A single methionine stood out among the residues of the binding site, at the end of a short strand flanked by proline-containing loops. The target was a PDZ domain-containing protein from Niabella, and the binder was a 65-residue minibinder.

Target sequence: MDSFGVQKPSLKKLAHQPAIPALTIMTGDVSNIKPVDFLGGLIKSVDGLGDRSAYGLPDENGVIVINEGKGLLEQSKLHAKDVILMADGKKIESVKELLDIYHTLKNFNSIINLSIIRGQQQMEIKLKIK

Starting binder sequence: SPPFRVEVVLDEDGNLKEATVRVTDPERFDGSWRSISFRVNGRLYTVYARLDEDGELSAYLYRED

Predicted structure:
Amino acid sequence: MDSFGVQKPSLKKLAHQPAIPALTIMTGDVSNIKPVDFLGGLIKSVDGLGDRSAYGLPDENGVIVINEGKGLLEQSKLHAKDVILMADGKKIESVKELLDIYHTLKNFNSIINLSIIRGQQQMEIKLKIK
Amino acid sequence: SPPFRVEVVLDEDGNLKEATVRVTDPERFDGSWRSISFRVNGRLYTVYARLDEDGELSAYLYRED
Repeated sequence: MDSFGVQKPSLKKLAHQPAIPALTIMTGDVSNIKPVDFLGGLIKSVDGLGDRSAYGLPDENGVIVINEGKGLLEQSKLHAKDVILMADGKKIESVKELLDIYHTLKNFNSIINLSIIRGQQQMEIKLKIK
Repeated sequence: SPPFRVEVVLDEDGNLKEATVRVTDPERFDGSWRSISFRVNGRLYTVYARLDEDGELSAYLYRED
């Protein structure tokens, strides 16, 4: 497959050509919260008032899905920008707490019941963990 | 050896302006997130990248400080 495209630098998705994928990230999109790889996706803890306001959260606690990736997060119908607030009735304040629950339950359970916010809507999601 | 490279553009002060993730070996992505770390003007950055089966590239740029 040739790395050359027929048209050049302004060819975004114009021609379905066999282009080598590339993606540019601007400085304004840089995050200072380290993401964590979880079940095929990337997640991070809610960080301060900025995230609380941006995601419409009741407090500064929770786990943001950066990208559901491919795997159990995606299969469980989690989406980017979802914020996990509860897991099996326990309030989730950070990635560490979510991972602690996951590791405790993964040998016993096939799912963890999550309470999430998506947009401005609270909902329940069954997270597959097997 | 990660299956992508990161190309940077710097501003006039030598700070990071843009980071472009460019896939080099699409078949070496295994569905997981892969990462590259680099320094610009004393700051440590990490790019996380994932290429899915449909050829869609996702990326996330993290600055440690």

Every structure here was computed, and every statement about binding rests on a prediction rather than a measurement. In the starting model, the binder's second strand paired through its backbone with the target from Pro21 to Thr27, passing that methionine, Met26. Its fifth strand ran along the target from Val30 to Pro35, and one of its loops reached the target's Leu42 and Asn67. Each mutant carried one swap and was compared with the baseline, the best design up to that point.

Isoleucine in place of Val23, in the binder's second strand, left predicted affinity about the same. The longer side chain still rested on the target's Pro21, although the backbone hydrogen bond to that proline disappeared, as did its contact with the binder's Leu51. Valine was retained.

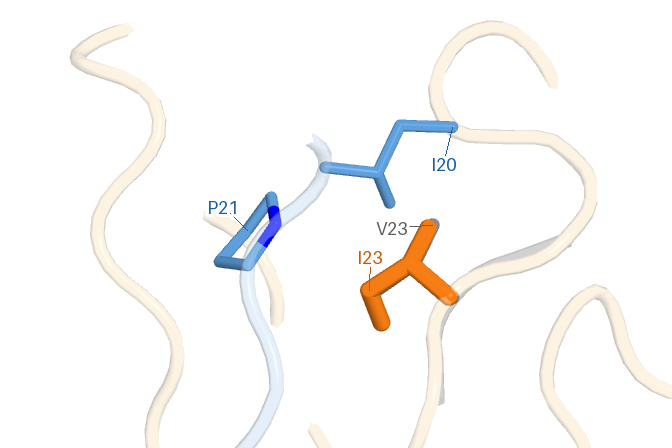
Isoleucine (orange) in place of Val23 (gray), with the target's Ile20 and Pro21 (blue). In every panel, a dashed line is a polar contact in that particular model; the text goes by what most predictions agree on, which may be fewer bonds.

Tryptophan in place of Tyr60, in the fifth strand, made no appreciable difference in silico. Tyrosine had hydrogen-bonded to the target's Ser31 and Ile33 backbone while lying against Ser31, Pro35 and Ile66. Tryptophan gave up those bonds and Pro35 but reached the target's Lys44, so its broad ring may have compensated. The baseline stood.

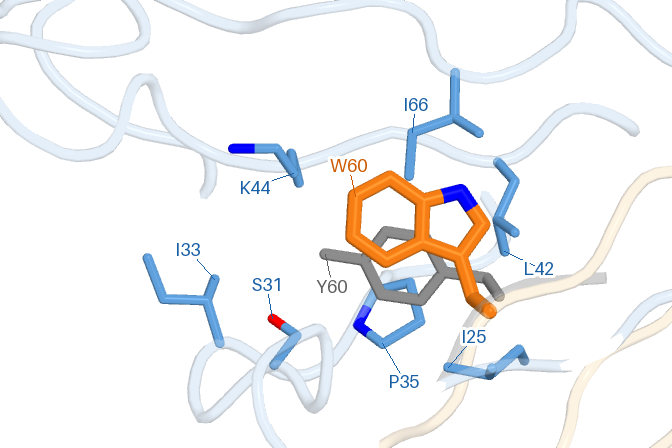
Tryptophan in place of Tyr60, with the target's Ser31, Pro35, Lys44 and Ile66.

Histidine in place of Glu18 was predicted to strengthen binding. Both second-strand residues lay against the target's Thr24 and Met26, but a largely neutral ring plausibly suited methionine better than a carboxylate did. Elsewhere, the binder's Tyr60 met the target's Leu42, and its Asp65 hydrogen-bonded to the target's Asn32. This mutant became the baseline.

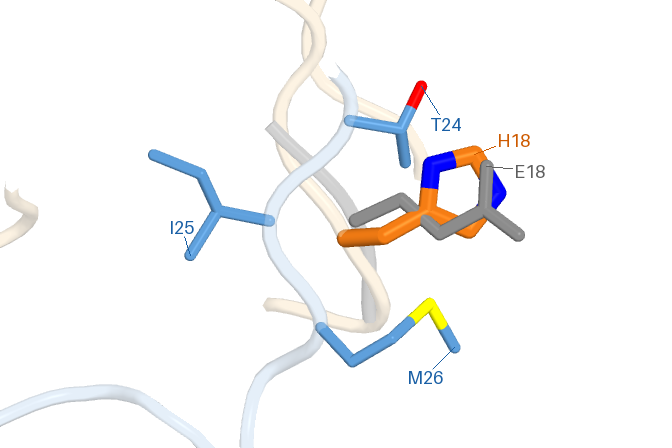
Histidine in place of Glu18, with the target's Thr24 and Met26.

With glycine in place of Arg22, predicted affinity was lower. Arginine had touched the target's Ala22, whereas the mutant could not be placed reliably on the target. Glycine's flexibility may have loosened the pairing strand, and the swap was discarded.

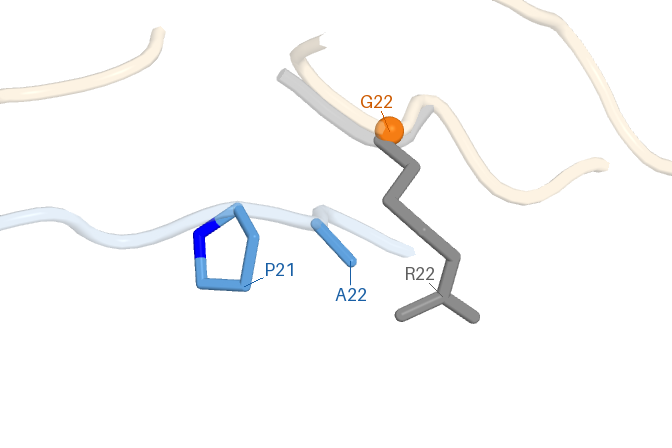
Glycine in place of Arg22, with the target's Pro21 and Ala22.

Alanine in place of Val23 outperformed the baseline in silico. It preserved both the packing and the backbone hydrogen bond with the target's Pro21, while the binder's Ala59 gained contact with the target's Leu23. Since isoleucine had brought no benefit, a smaller side chain perhaps let the strands settle closer. Alanine was carried forward alongside His18.

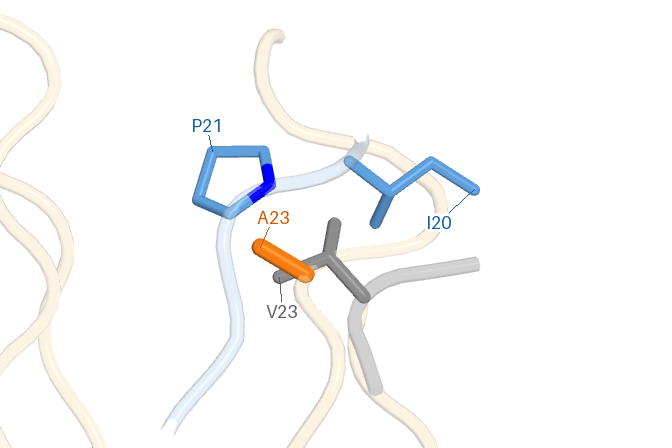
Alanine in place of Val23, with the target's Ile20 and Pro21.

Predicted binding held steady with tryptophan in place of Tyr62. Either ring at this fifth-strand position covered the target from Asn32 to Pro35, so the extra bulk found no new partner and was not adopted.

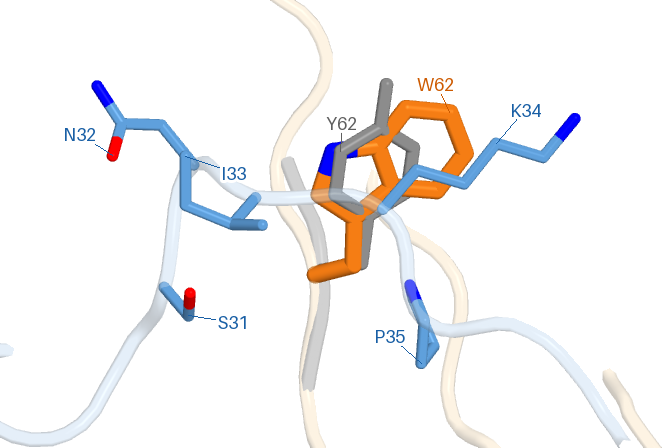
Tryptophan in place of Tyr62, with the target's Asn32 through Pro35.

Methionine in place of Leu16 was likewise neutral in silico. This loop leucine had only grazed the target's Thr27 and Val30, and methionine merely brushed Thr27. Leucine stayed.

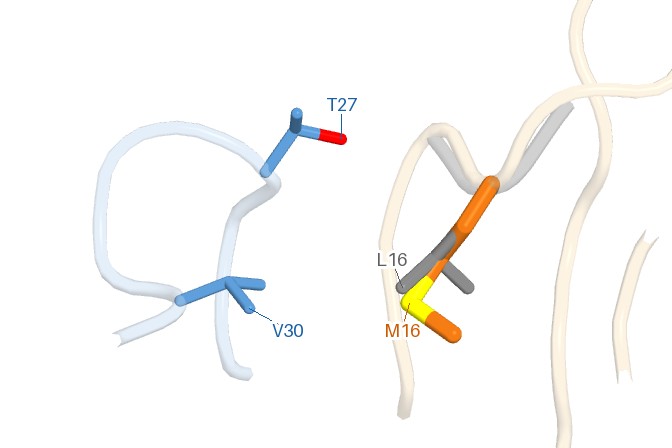
Methionine in place of Leu16, with the target's Thr27 and Val30.

Isoleucine in place of Trp33 was predicted to boost binding greatly. From its loop, tryptophan had lain on the target's Leu42 and Asn67; isoleucine kept these and added Gly41 and Gly69. The binder's Arg50 also gained a hydrogen bond to the target's Asn67 and a salt bridge to Glu68, although the bond between the binder's Asp65 and the target's Asn32 was lost. Glycines allow close approach, which a compact, branched side chain apparently exploited better than a wide ring. The swap joined the baseline.

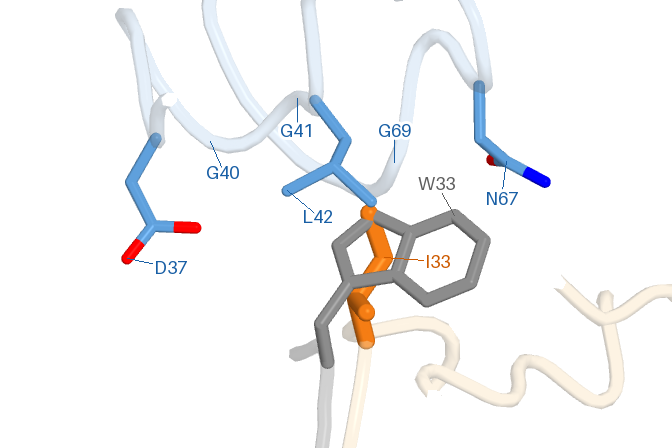
Isoleucine in place of Trp33, with the target's Gly41, Leu42, Asn67 and Gly69.

Tyrosine in place of Arg22 neither raised nor lowered predicted affinity noticeably. Arginine by now only skimmed the target from Ile20 to Ala22, and tyrosine settled on Ala22. Read alongside the glycine result, this suggested that supporting the strand mattered more than charge. Arginine remained.

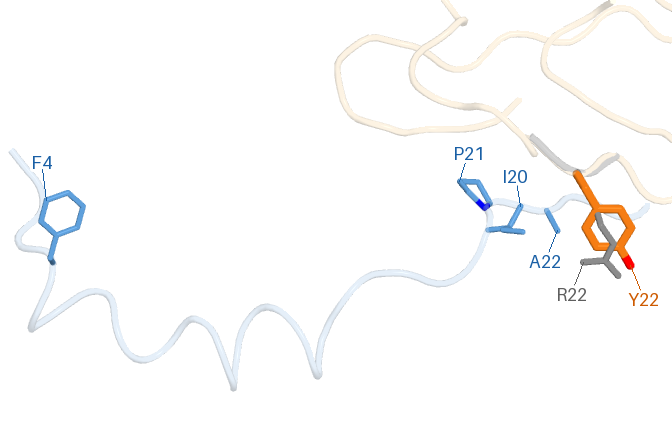
Tyrosine in place of Arg22, with the target's Ile20, Pro21 and Ala22.

Tyrosine in place of the binder's Ile33 was predicted to weaken binding sharply. Like the original tryptophan, it touched the target's Leu42 and Asn67 but missed Gly41 and Gly69. The binder's Arg50 lost its salt bridge to the target's Glu68, and its Ser58 lost a hydrogen bond to Asn67. An aromatic ring again seemed to prevent a close fit, and isoleucine was kept.

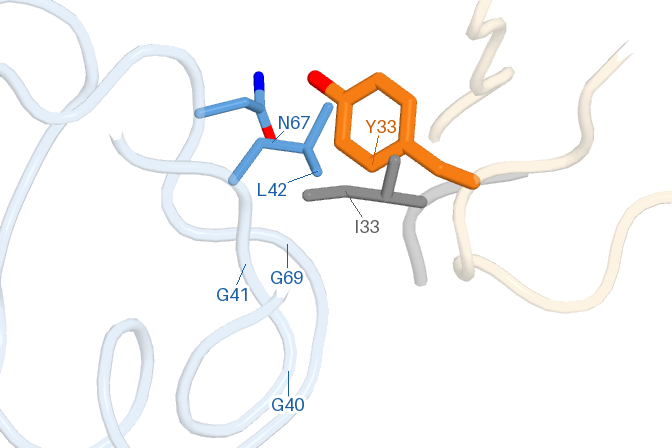
Tyrosine in place of the binder's Ile33, with the target's Gly41, Leu42, Asn67 and Gly69.

Arginine in place of Tyr48, in the fourth strand, performed on a par with the baseline in silico. It stayed on the target's Leu42 but traded packing on Pro35 for a salt bridge to Asp37. The binder's Glu64 also paired with the target's Lys34, while its Tyr62 shifted off Asn32 and Ile33 toward Ser31. Gains and losses seemed to cancel, and the swap was set aside.

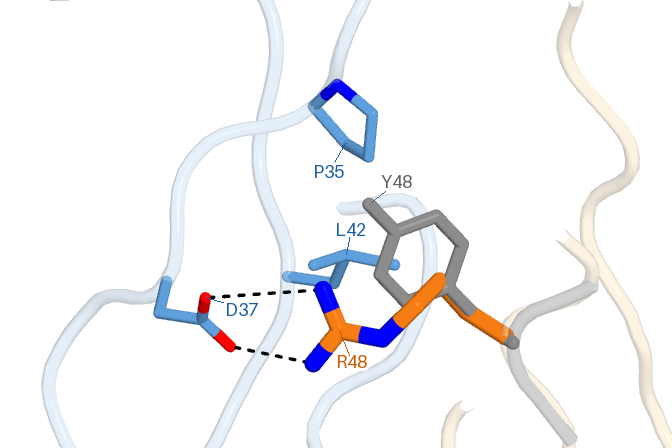
Arginine in place of Tyr48, with the target's Pro35, Asp37 and Leu42.

Alanine in place of Val9 had no evident effect on predicted binding. Neither residue, in the binder's first strand, made lasting contact with the target, and valine was left in place.

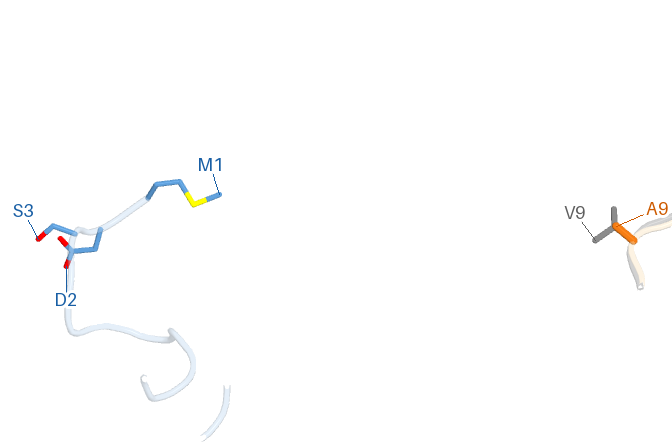
Alanine in place of Val9, with the target's Met1, Asp2 and Ser3.

With histidine in place of Tyr62, predicted affinity was essentially unchanged. The smaller ring still spanned the target's Asn32 through Pro35, and the binder's Arg22 regained contact with the target's Ala22. The baseline was unaltered.

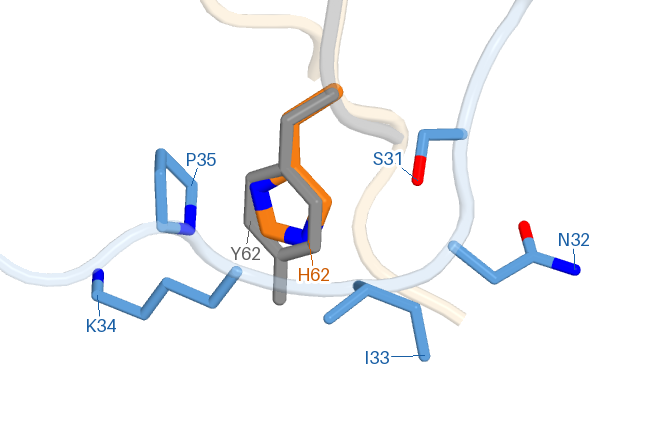
Histidine in place of Tyr62, with the target's Asn32 through Pro35.

Leucine in place of Tyr62 also matched the baseline in silico. It held the target's Asn32 through Lys34 but fell short of Pro35, while the binder's Glu64 formed a salt bridge with Lys34. The position apparently did not require a ring, though tyrosine was retained.

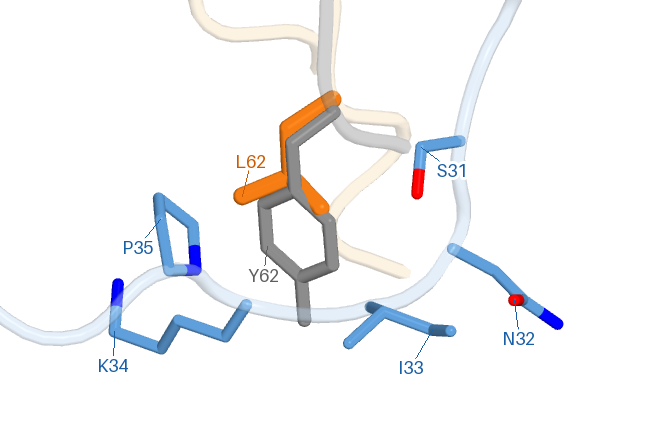
Leucine in place of Tyr62, with the target's Asn32 through Pro35.

Proline in place of Ala59 was predicted to destabilize the complex severely. Alanine had nestled against the target's Leu23, and the mutant yielded no trustworthy bound arrangement. Proline lacks a backbone hydrogen-bond donor and probably distorted the fifth strand. It was dropped.

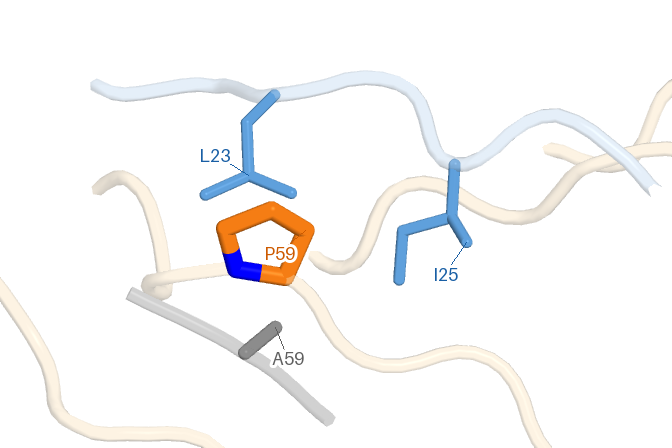
Proline in place of Ala59, overlaid on the baseline pose, with the target's Leu23 and Ile25.

Glutamate in place of Tyr60 underperformed by a wide margin in silico. Of tyrosine's partners on the target, only Ile66 remained, with Ser31, Ile33 and Pro35 all lost. The binder's Arg22 touched the target's Ala22, but its Leu57 left Leu23. Because tryptophan had been tolerated without tyrosine's hydrogen bonds, the likelier cause was replacing a broad ring with a charge on a partly nonpolar surface. Tyrosine stayed.

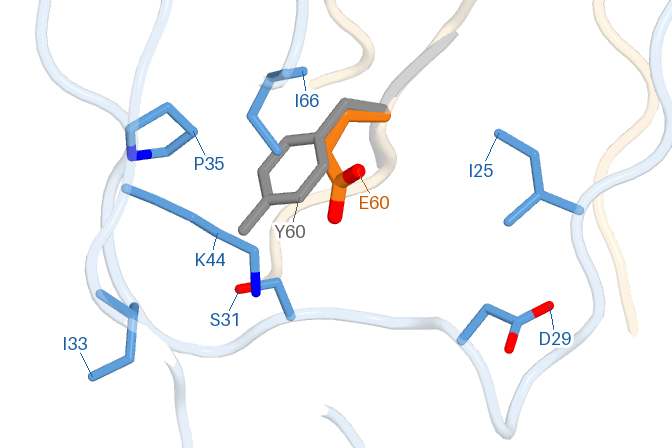
Glutamate in place of Tyr60, with the target's Ser31, Ile33, Pro35 and Ile66.

Leucine in place of Asp65 was predicted to diminish binding markedly, and no dependable pose emerged. The binder's terminal aspartate had made only glancing contact with the target's Asn32, so the contacts did not explain the loss. The swap was not kept.

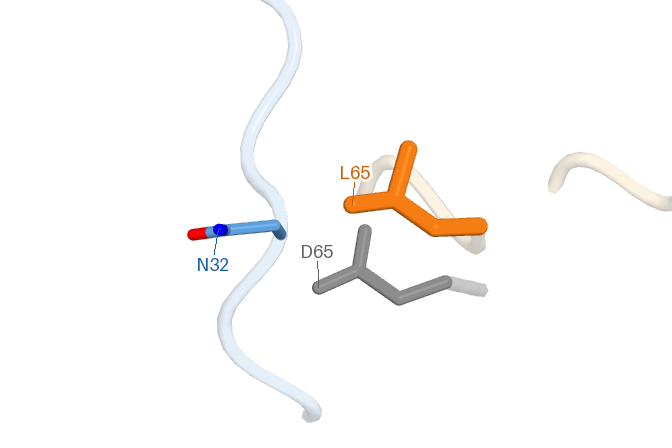
Leucine in place of Asp65, overlaid on the baseline pose, with the target's Asn32.

Alanine in place of Lys17 left predicted binding much as it was. This second-strand position held the target's Thr27 through a backbone hydrogen bond, which alanine supplied equally well. Lysine remained.

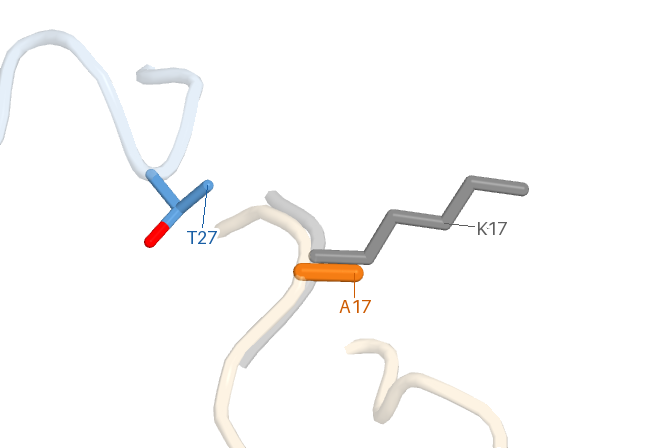
Alanine in place of Lys17, with the target's Thr27.

With tyrosine in place of Arg63, predicted affinity was far lower, and the complex could not be modelled with confidence. Arginine, in the fifth strand, had bonded to the target's Ser31 through its backbone, as tyrosine could in principle have done, so the contacts left the cause unclear. Arginine was retained.

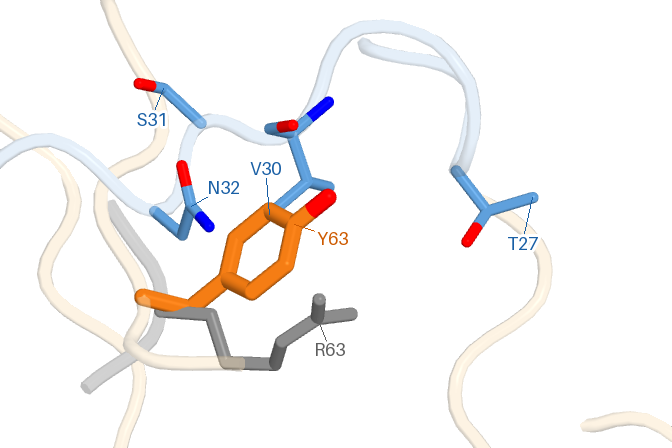
Tyrosine in place of Arg63, overlaid on the baseline pose, with the target's Val30, Ser31 and Asn32.

The best design overall carried histidine in place of Glu18, alanine in place of Val23 and isoleucine in place of Trp33. It far outperformed the starting binder in silico, and its interface was predicted with confidence.

Final binder sequence: SPPFRVEVVLDEDGNLKHATVRATDPERFDGSIRSISFRVNGRLYTVYARLDEDGELSAYLYRED

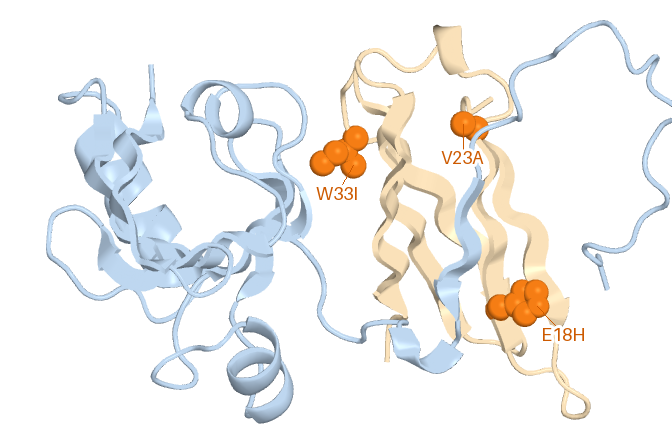
The final complex, with the target pale blue, the binder pale orange and the swapped side chains as orange spheres.

Taken together, the predictions favored a binder anchored by backbone pairing, through Lys17, Ala19, Val21 and Ala23 to the target's Pro21–Thr27 stretch, and through Leu61 and Arg63 to the target's Ser31. On that frame they favored histidine at binder position 18 against the target's Met26, a small side chain at 23 against Pro21, and an aromatic ring at 60 over Ser31 and Ile66. The largest predicted gain came from a compact, branched hydrophobic residue at binder position 33, which fitted against the target's Gly41, Leu42, Asn67 and Gly69 and was accompanied by a salt bridge from the binder's Arg50 to the target's Glu68. Binder positions 9, 16, 17, 48 and 62 tolerated the alternatives tried. The predictions argued against glycine at 22 or proline at 59 within the strands, aromatic rings at 33 and an acid at 60, and also, for less clear reasons, against tyrosine at 63 and leucine at 65.